Side-chain swaps in a nanobody against a UPF0033 protein

The target is a UPF0033 domain-containing protein from Sphingomonadales.

Target sequence: MTNEASTLVVDARGMRCPWPALRLARAMREAADVLLIADDPQAGREVTAMAGEHGWSVETDSASAADEGRWRVRR

Starting nanobody, numbered sequentially along the chain: QVQLQESGGGLVQPGGSLRLSCAASGFISDDYTAYWVRQAPEKGLEWVSTIDLYWGLRYYKDSVKGRFTVSRDNAKNTLYLQMNSLKPEDAAQYYCAAEREVGGLSYDYRGQGTQVTVSS

Backbone model:
């Protein structure tokens, strides 16, 4: 169980670039700890680039799978 | 309620520049995300650029990166798309759009479009 009480979950499966990253950005207005779920092969690159521009931390969640990724993004 | 109107399209030679404008007739809150999309003949809508000034985010389709710049003037309720180094593949009807739910593709507001033609 990776539950942190304030983590906001954003499910962006089925979406392709740029939409997973943009949904993450919208959620980061509301929460400082967000879990993004996406299955676009480019999602990791886009999330990492966005987080770098803002100084947010990013880590791959332990539940990641080969055909979908999960990123925990904190500010 | 908001109405959008695009302008600034025209005919240019390859390598030329155009600046598109998207004027809004009402208030667009910070809850909205604004986009430029385009449609070439017999093709679907293609995303071009997104702007979110809350975080200072500007995103571009890979094929236009470095050539196009999106900006927004909230005081004038206007979105701009500066297009430099235009190529024939950029020819399309260009629309601005806005939506509250990012990636929902509802395009809560969308204008009539403005035509960009690129030919030698």
């Amino acid at each position: 169980m990776t539950n942190e009480a304030s983590t906001l979950v954003v499910d962006a499966r089925g979406m392709r670039c740029p939409w997973p990253a943009l949904r993450l950005a919208r959620a980061m207005r509301e929460a400082a700890d967000v879990l993004l779920i996406a299955d676009d092969p480019q999602a990791g690159r886009e999330v990492t680039a966005m987080a770098g521009e803002h100084g947010w931390s990013v880590e791959t969640d332990s539940a990641s799978a080969a055909d979908e990724g999960r990123w925990r993004v904190r500010r | 309620q908001v109405q959008l109107q695009e302008s600034g399209g025209g005919l240019v030679q390859p390598g030329g520049s155009l600046r598109l404008s998207c004027a809004a007739s009402g208030f667009i809150s910070d809850d909205y995300t604004a986009y430029w999309v385009r449609q070439a003949p017999e093709k679907g809508l293609e995303w071009v650029s997104t702007i979110d000034l809350y975080w200072g985010l500007r995103y571009y389709k890979d094929s236009v990166k470095g050539r196009f710049t999106v900006s927004r003037d909230n005081a004038k309720n206007t979105l701009y798309l500066q297009m430099n180094s235009l190529k024939p593949e950029d020819a399309a009807q260009y629309y601005c759009a806005a939506e509250r739910e990012v990636g929902g593709l509802s395009y809560d507001y969308r204008g009539q479009g403005t035509q960009v033609t690129v030919s030698s």

Every structure and outcome here is a computed prediction rather than a measurement.

Q: What does W55M, in the binder's CDR2 loop, do?

A: It is a predicted loss. The tryptophan lies against target A25, M28, R29 and W56 and hydrogen-bonds to the A25 backbone. Methionine has neither the broad ring nor its NH donor, which may explain the loss, though the variant cannot be placed reliably.

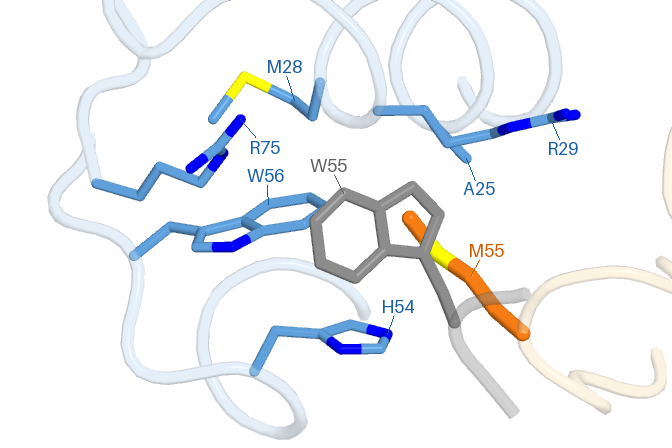
W55M beside target A25, M28, R29 and W56, with the old side chain gray, the new one orange and target residues blue. Throughout, dashed lines are the polar contacts of just the one model drawn; some don't hold up in repeat predictions, and the text doesn't count them.

Q: How does Y35K, in CDR1, fare?

A: The calculation disfavors it. Tyrosine rests against target W19, and a charged lysine may be a poor neighbor there, but its position is uncertain.

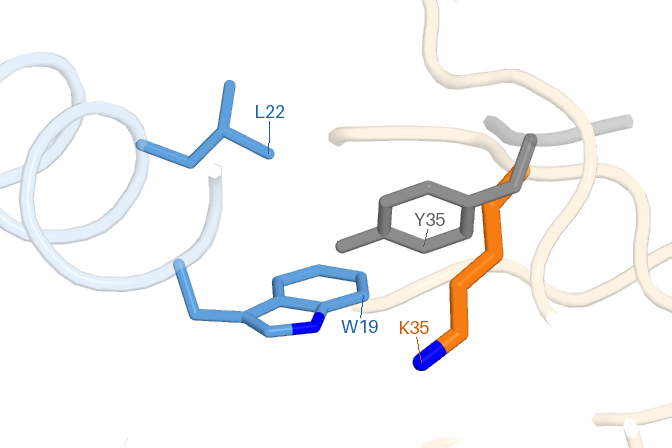
Y35K with target W19 and L22.

Q: And Y59G, in CDR2?

A: This is also disfavored. The tyrosine only grazes target E46, and the variant has no dependable structure, so contacts explain little. Glycine may loosen the backbone or leave a gap.

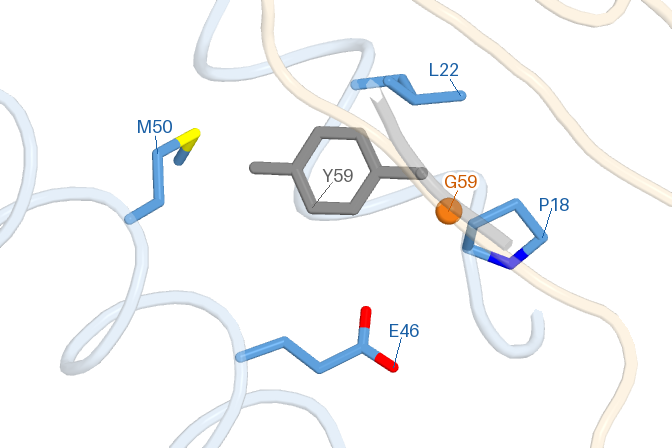
Y59G near target P18, L22, E46 and M50.

Q: What comes of Y59F+V102I, in CDR2 and CDR3?

A: A predicted gain, making this variant the current lead. Without the hydroxyl, binder F59 settles against target P18, A21 and L22, a nonpolar patch suited to a plain ring. Binder I102 keeps valine's contacts with target W19, L22 and R23 but loses R26, and binder W55 adds a backbone hydrogen bond to target H54. This variant alone cannot divide the credit between the swaps.

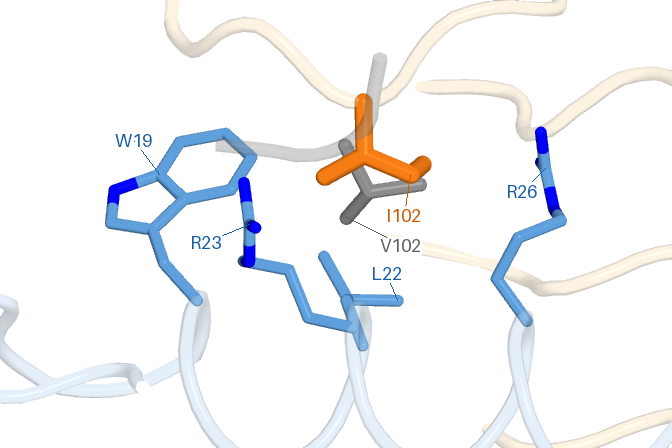
V102I with target W19, L22, R23 and R26.

Q: What happens with W55T, in CDR2?

A: The predicted loss is large. Tryptophan spans target A25, M28, R29, H54 and W56, while the threonine variant finds no trustworthy placement. Together with the methionine result, this suggests that the site needs a big, flat side chain.

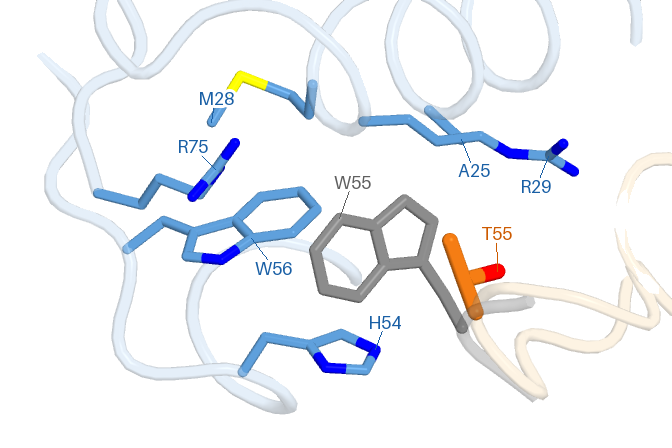
W55T laid onto the earlier design's pose, near target A25, M28, R29, H54 and W56.

Q: How is T50M, also in CDR2, judged?

A: It is disfavored. Threonine touches target L22, whereas methionine reaches to P18. Binder T33 picks up L22, but binder D30 loses a backbone hydrogen bond to target R29. The longer side chain may disturb the fit.

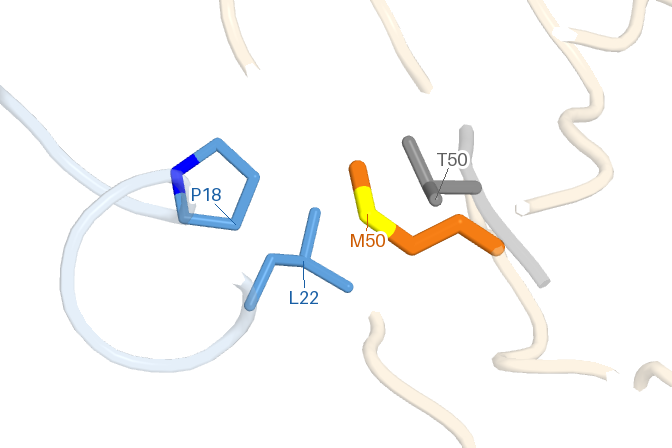
T50M with target P18 and L22.

Q: What about Y54N, further along that loop?

A: The calculation gives a loss. Asparagine keeps tyrosine's contact with target R29 and even adds a hydrogen bond. However, R29 loses its salt bridge to binder D52 and a backbone hydrogen bond with binder D31, so the new bond probably costs more than it brings.

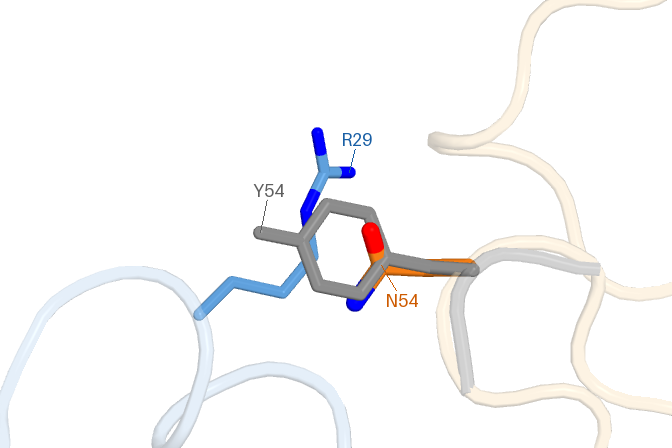
Y54N beside target R29.

Q: What is the effect of D52E, in CDR2?

A: It is favored, and joins the current lead. Longer by one methylene, glutamate keeps the salt bridge to target R29 while also leaning on L22. Binder W55 gains contact with target R75, although backbone hydrogen bonds from binder D31 and R100 to the target disappear. The extra reach seems to let one side chain supply both charge and packing.

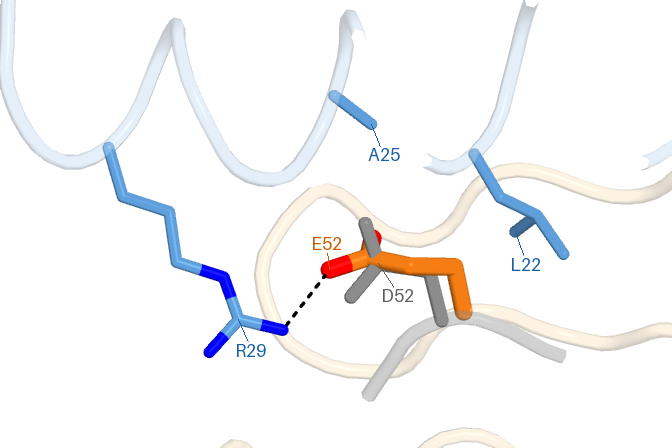
D52E with target L22, A25 and R29.

Q: What does the charge reversal E99R do in CDR3?

A: It brings a predicted loss. Both residues merely brush target W19. Elsewhere, binder Y35 leaves target L22, and the salt bridge to target R29 passes from binder E52 to D31. Added positive charge may be unwelcome on this arginine-rich face.

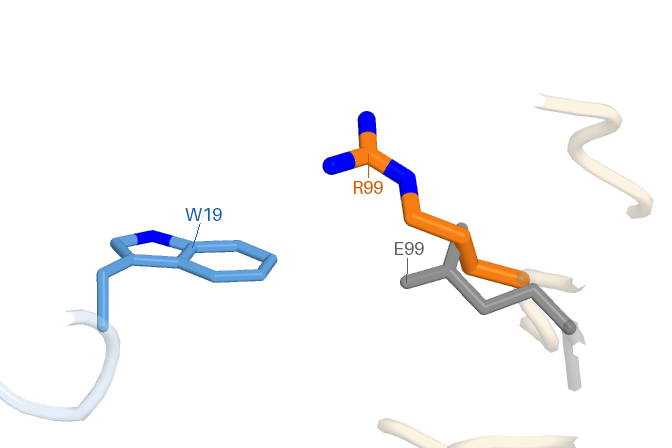
E99R near target W19.

Q: Back in CDR2, how does E52I turn out?

A: It is strongly disfavored. Isoleucine still meets target L22 but cannot pair with the charge of R29. Binder F59 also loses target P18, while binder L57 gains target E53. Nonpolar contact alone appears insufficient at position 52.

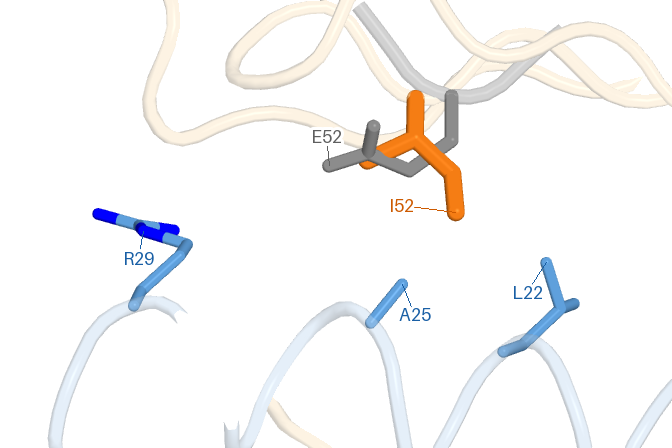
E52I with target L22, A25 and R29.

Q: And F59M, in the same loop?

A: The prediction hardly moves, so the current lead keeps F59. Methionine covers target P18, A21 and L22, though not M50, suggesting that this patch accepts nonpolar bulk with or without a ring. New polar contacts from binder D31 and R100 may also compensate.

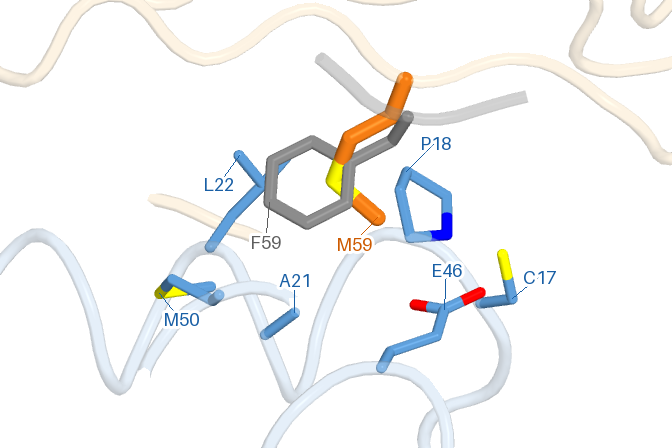
F59M with target P18, A21, L22 and M50.

Q: What follows from E99K, in CDR3?

A: A predicted loss. Where glutamate only skims target W19, lysine brings its positive charge close to target R23. As with arginine, binder Y35 loses target L22 and binder E52 cedes its salt bridge to D31. The agreement between the two swaps points to charge as the cause.

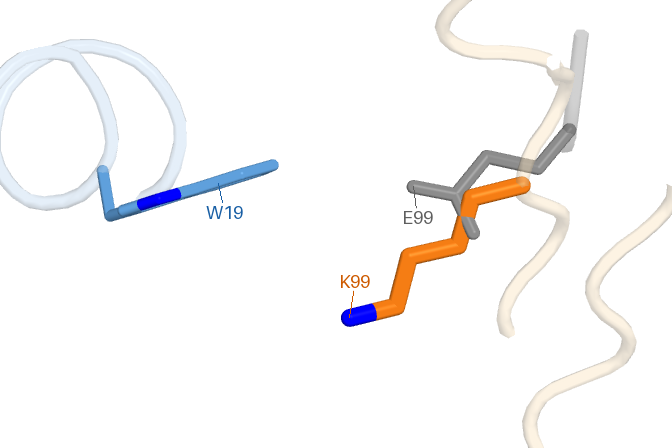
E99K near target W19.

Q: How does E52Q, in CDR2, compare with the current lead?

A: The calculation disfavors it. Glutamine has nearly glutamate's shape and still touches target L22, but the salt bridge to R29 goes. Binder D31 forms one instead, apparently without making up the difference. Both uncharged swaps thus argue for an acid at 52.

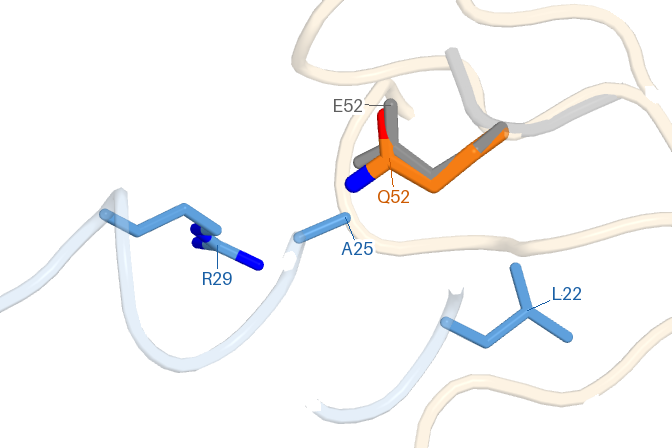
E52Q with target L22, A25 and R29.

Q: What if I102V restores the original CDR3 residue?

A: The result is essentially unchanged, and I102 stays. Either side chain contacts target W19 and L22 in this setting. That suggests Y59F supplied most of the earlier joint gain.

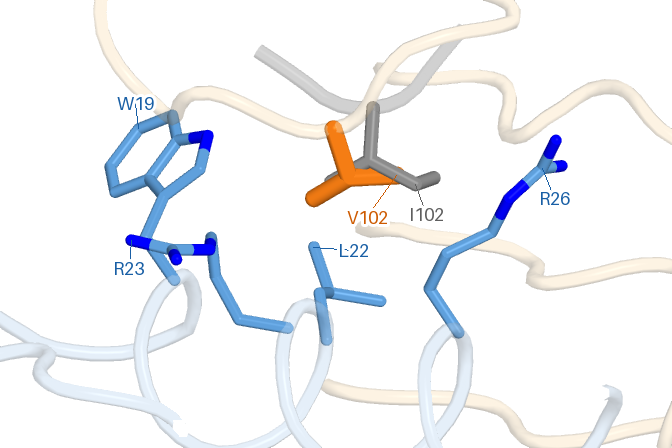
I102V with target W19, L22, R23 and R26.

Q: What does Y35N do in CDR1?

A: It comes out about even and is not kept. Asparagine gives up tyrosine's contacts with target W19 and L22, while binder D30 and D31 replace E52 in pairing with target R29, perhaps offsetting the cost. Since the ring is dispensable here, the earlier Y35K loss may owe more to lysine itself.

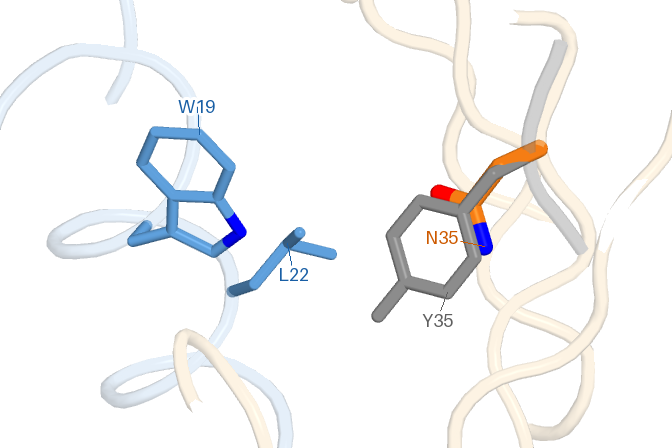
Y35N with target W19 and L22.

Q: What about G103V, in CDR3?

A: It is neutral in the calculation, and glycine remains. Glycine scarcely reaches target W19 and valine makes no consistent contact, so the added bulk seems to go unused.

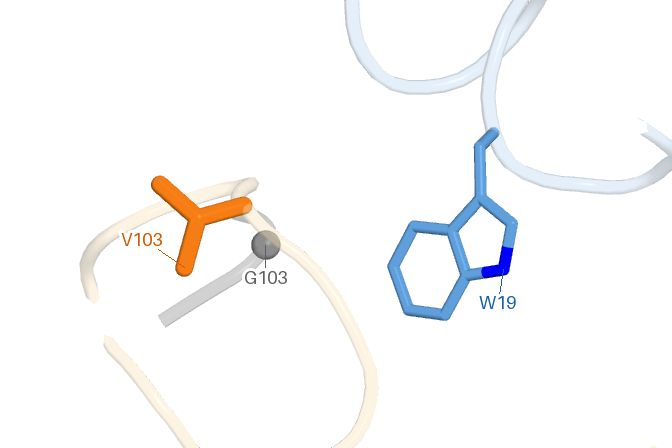
G103V near target W19.

Q: Next door, how does I102T fare?

A: There is little predicted difference, and the current lead stands. The smaller, more polar threonine keeps target L22 but lets go of W19, while binder K65 gains a salt bridge to target E46. Position 102 appears tolerant of all three beta-branched side chains.

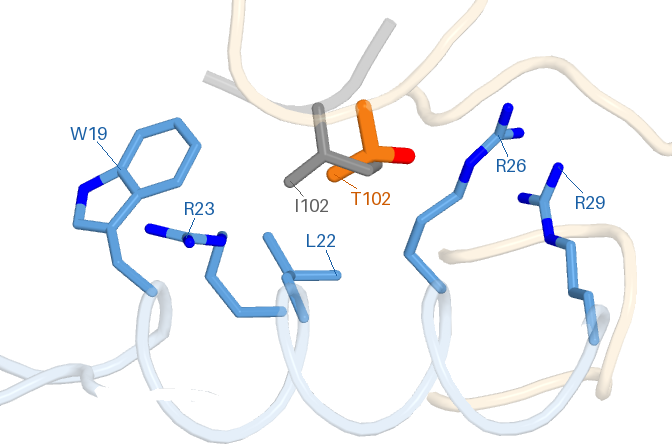
I102T with target W19, L22, R23, R26 and R29.

Q: What happens with L57Y, in CDR2?

A: It yields a predicted gain and becomes the current lead. Leucine touches target M50 and H54, whereas tyrosine lies along A49, M50 and E53 and hydrogen-bonds to E46. Binder K65 also pairs with target E46, though binder F59 loses target M50. A ring tipped with a hydroxyl plausibly suits this helix, which mixes nonpolar and acidic side chains.

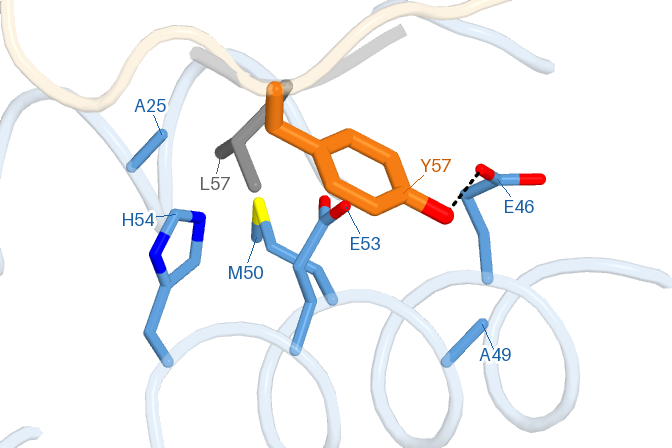
L57Y with target E46, A49, M50, E53 and H54.

The best design overall carries D52E+L57Y+Y59F+V102I. It is a large predicted gain over the start, with an interface modelled at moderate confidence.

Final sequence: QVQLQESGGGLVQPGGSLRLSCAASGFISDDYTAYWVRQAPEKGLEWVSTIELYWGYRFYKDSVKGRFTVSRDNAKNTLYLQMNSLKPEDAAQYYCAAEREIGGLSYDYRGQGTQVTVSS

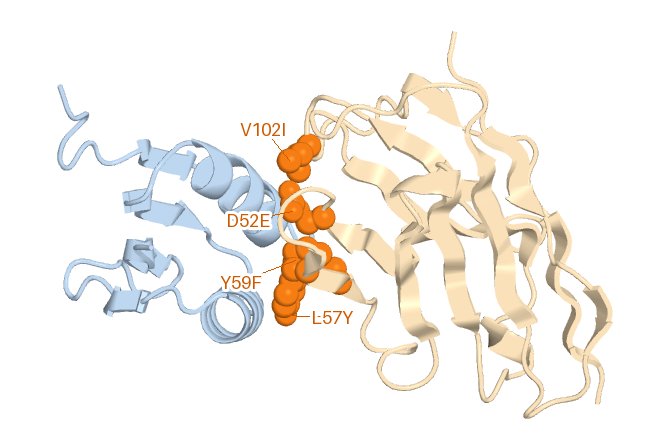
The final complex, with the target pale blue, the binder pale orange and side chains that differ from the start as orange spheres.

The predictions favor a binder whose CDR2 carries much of the interface. They prefer tryptophan at 55, spread over target A25, M28, R29 and W56, and an acid at 52, ideally glutamate, paired with target R29 while binder Y54 lies against the same arginine. Position 59 suits a sizable nonpolar side chain, phenylalanine or methionine, over target P18, A21 and L22. At 57, tyrosine is preferred to leucine, reaching target E46 while covering M50.

Near target W19 there is more latitude: binder position 35 accepts asparagine, 102 accepts valine or threonine, and 103 accepts valine. The calculation argues against shrinking binder W55, removing the charge at 52, and placing methionine at 50, asparagine at 54 or glycine at 59. It also disfavors positive charge at 35 or 99, opposite a target helix that already carries R23, R26 and R29.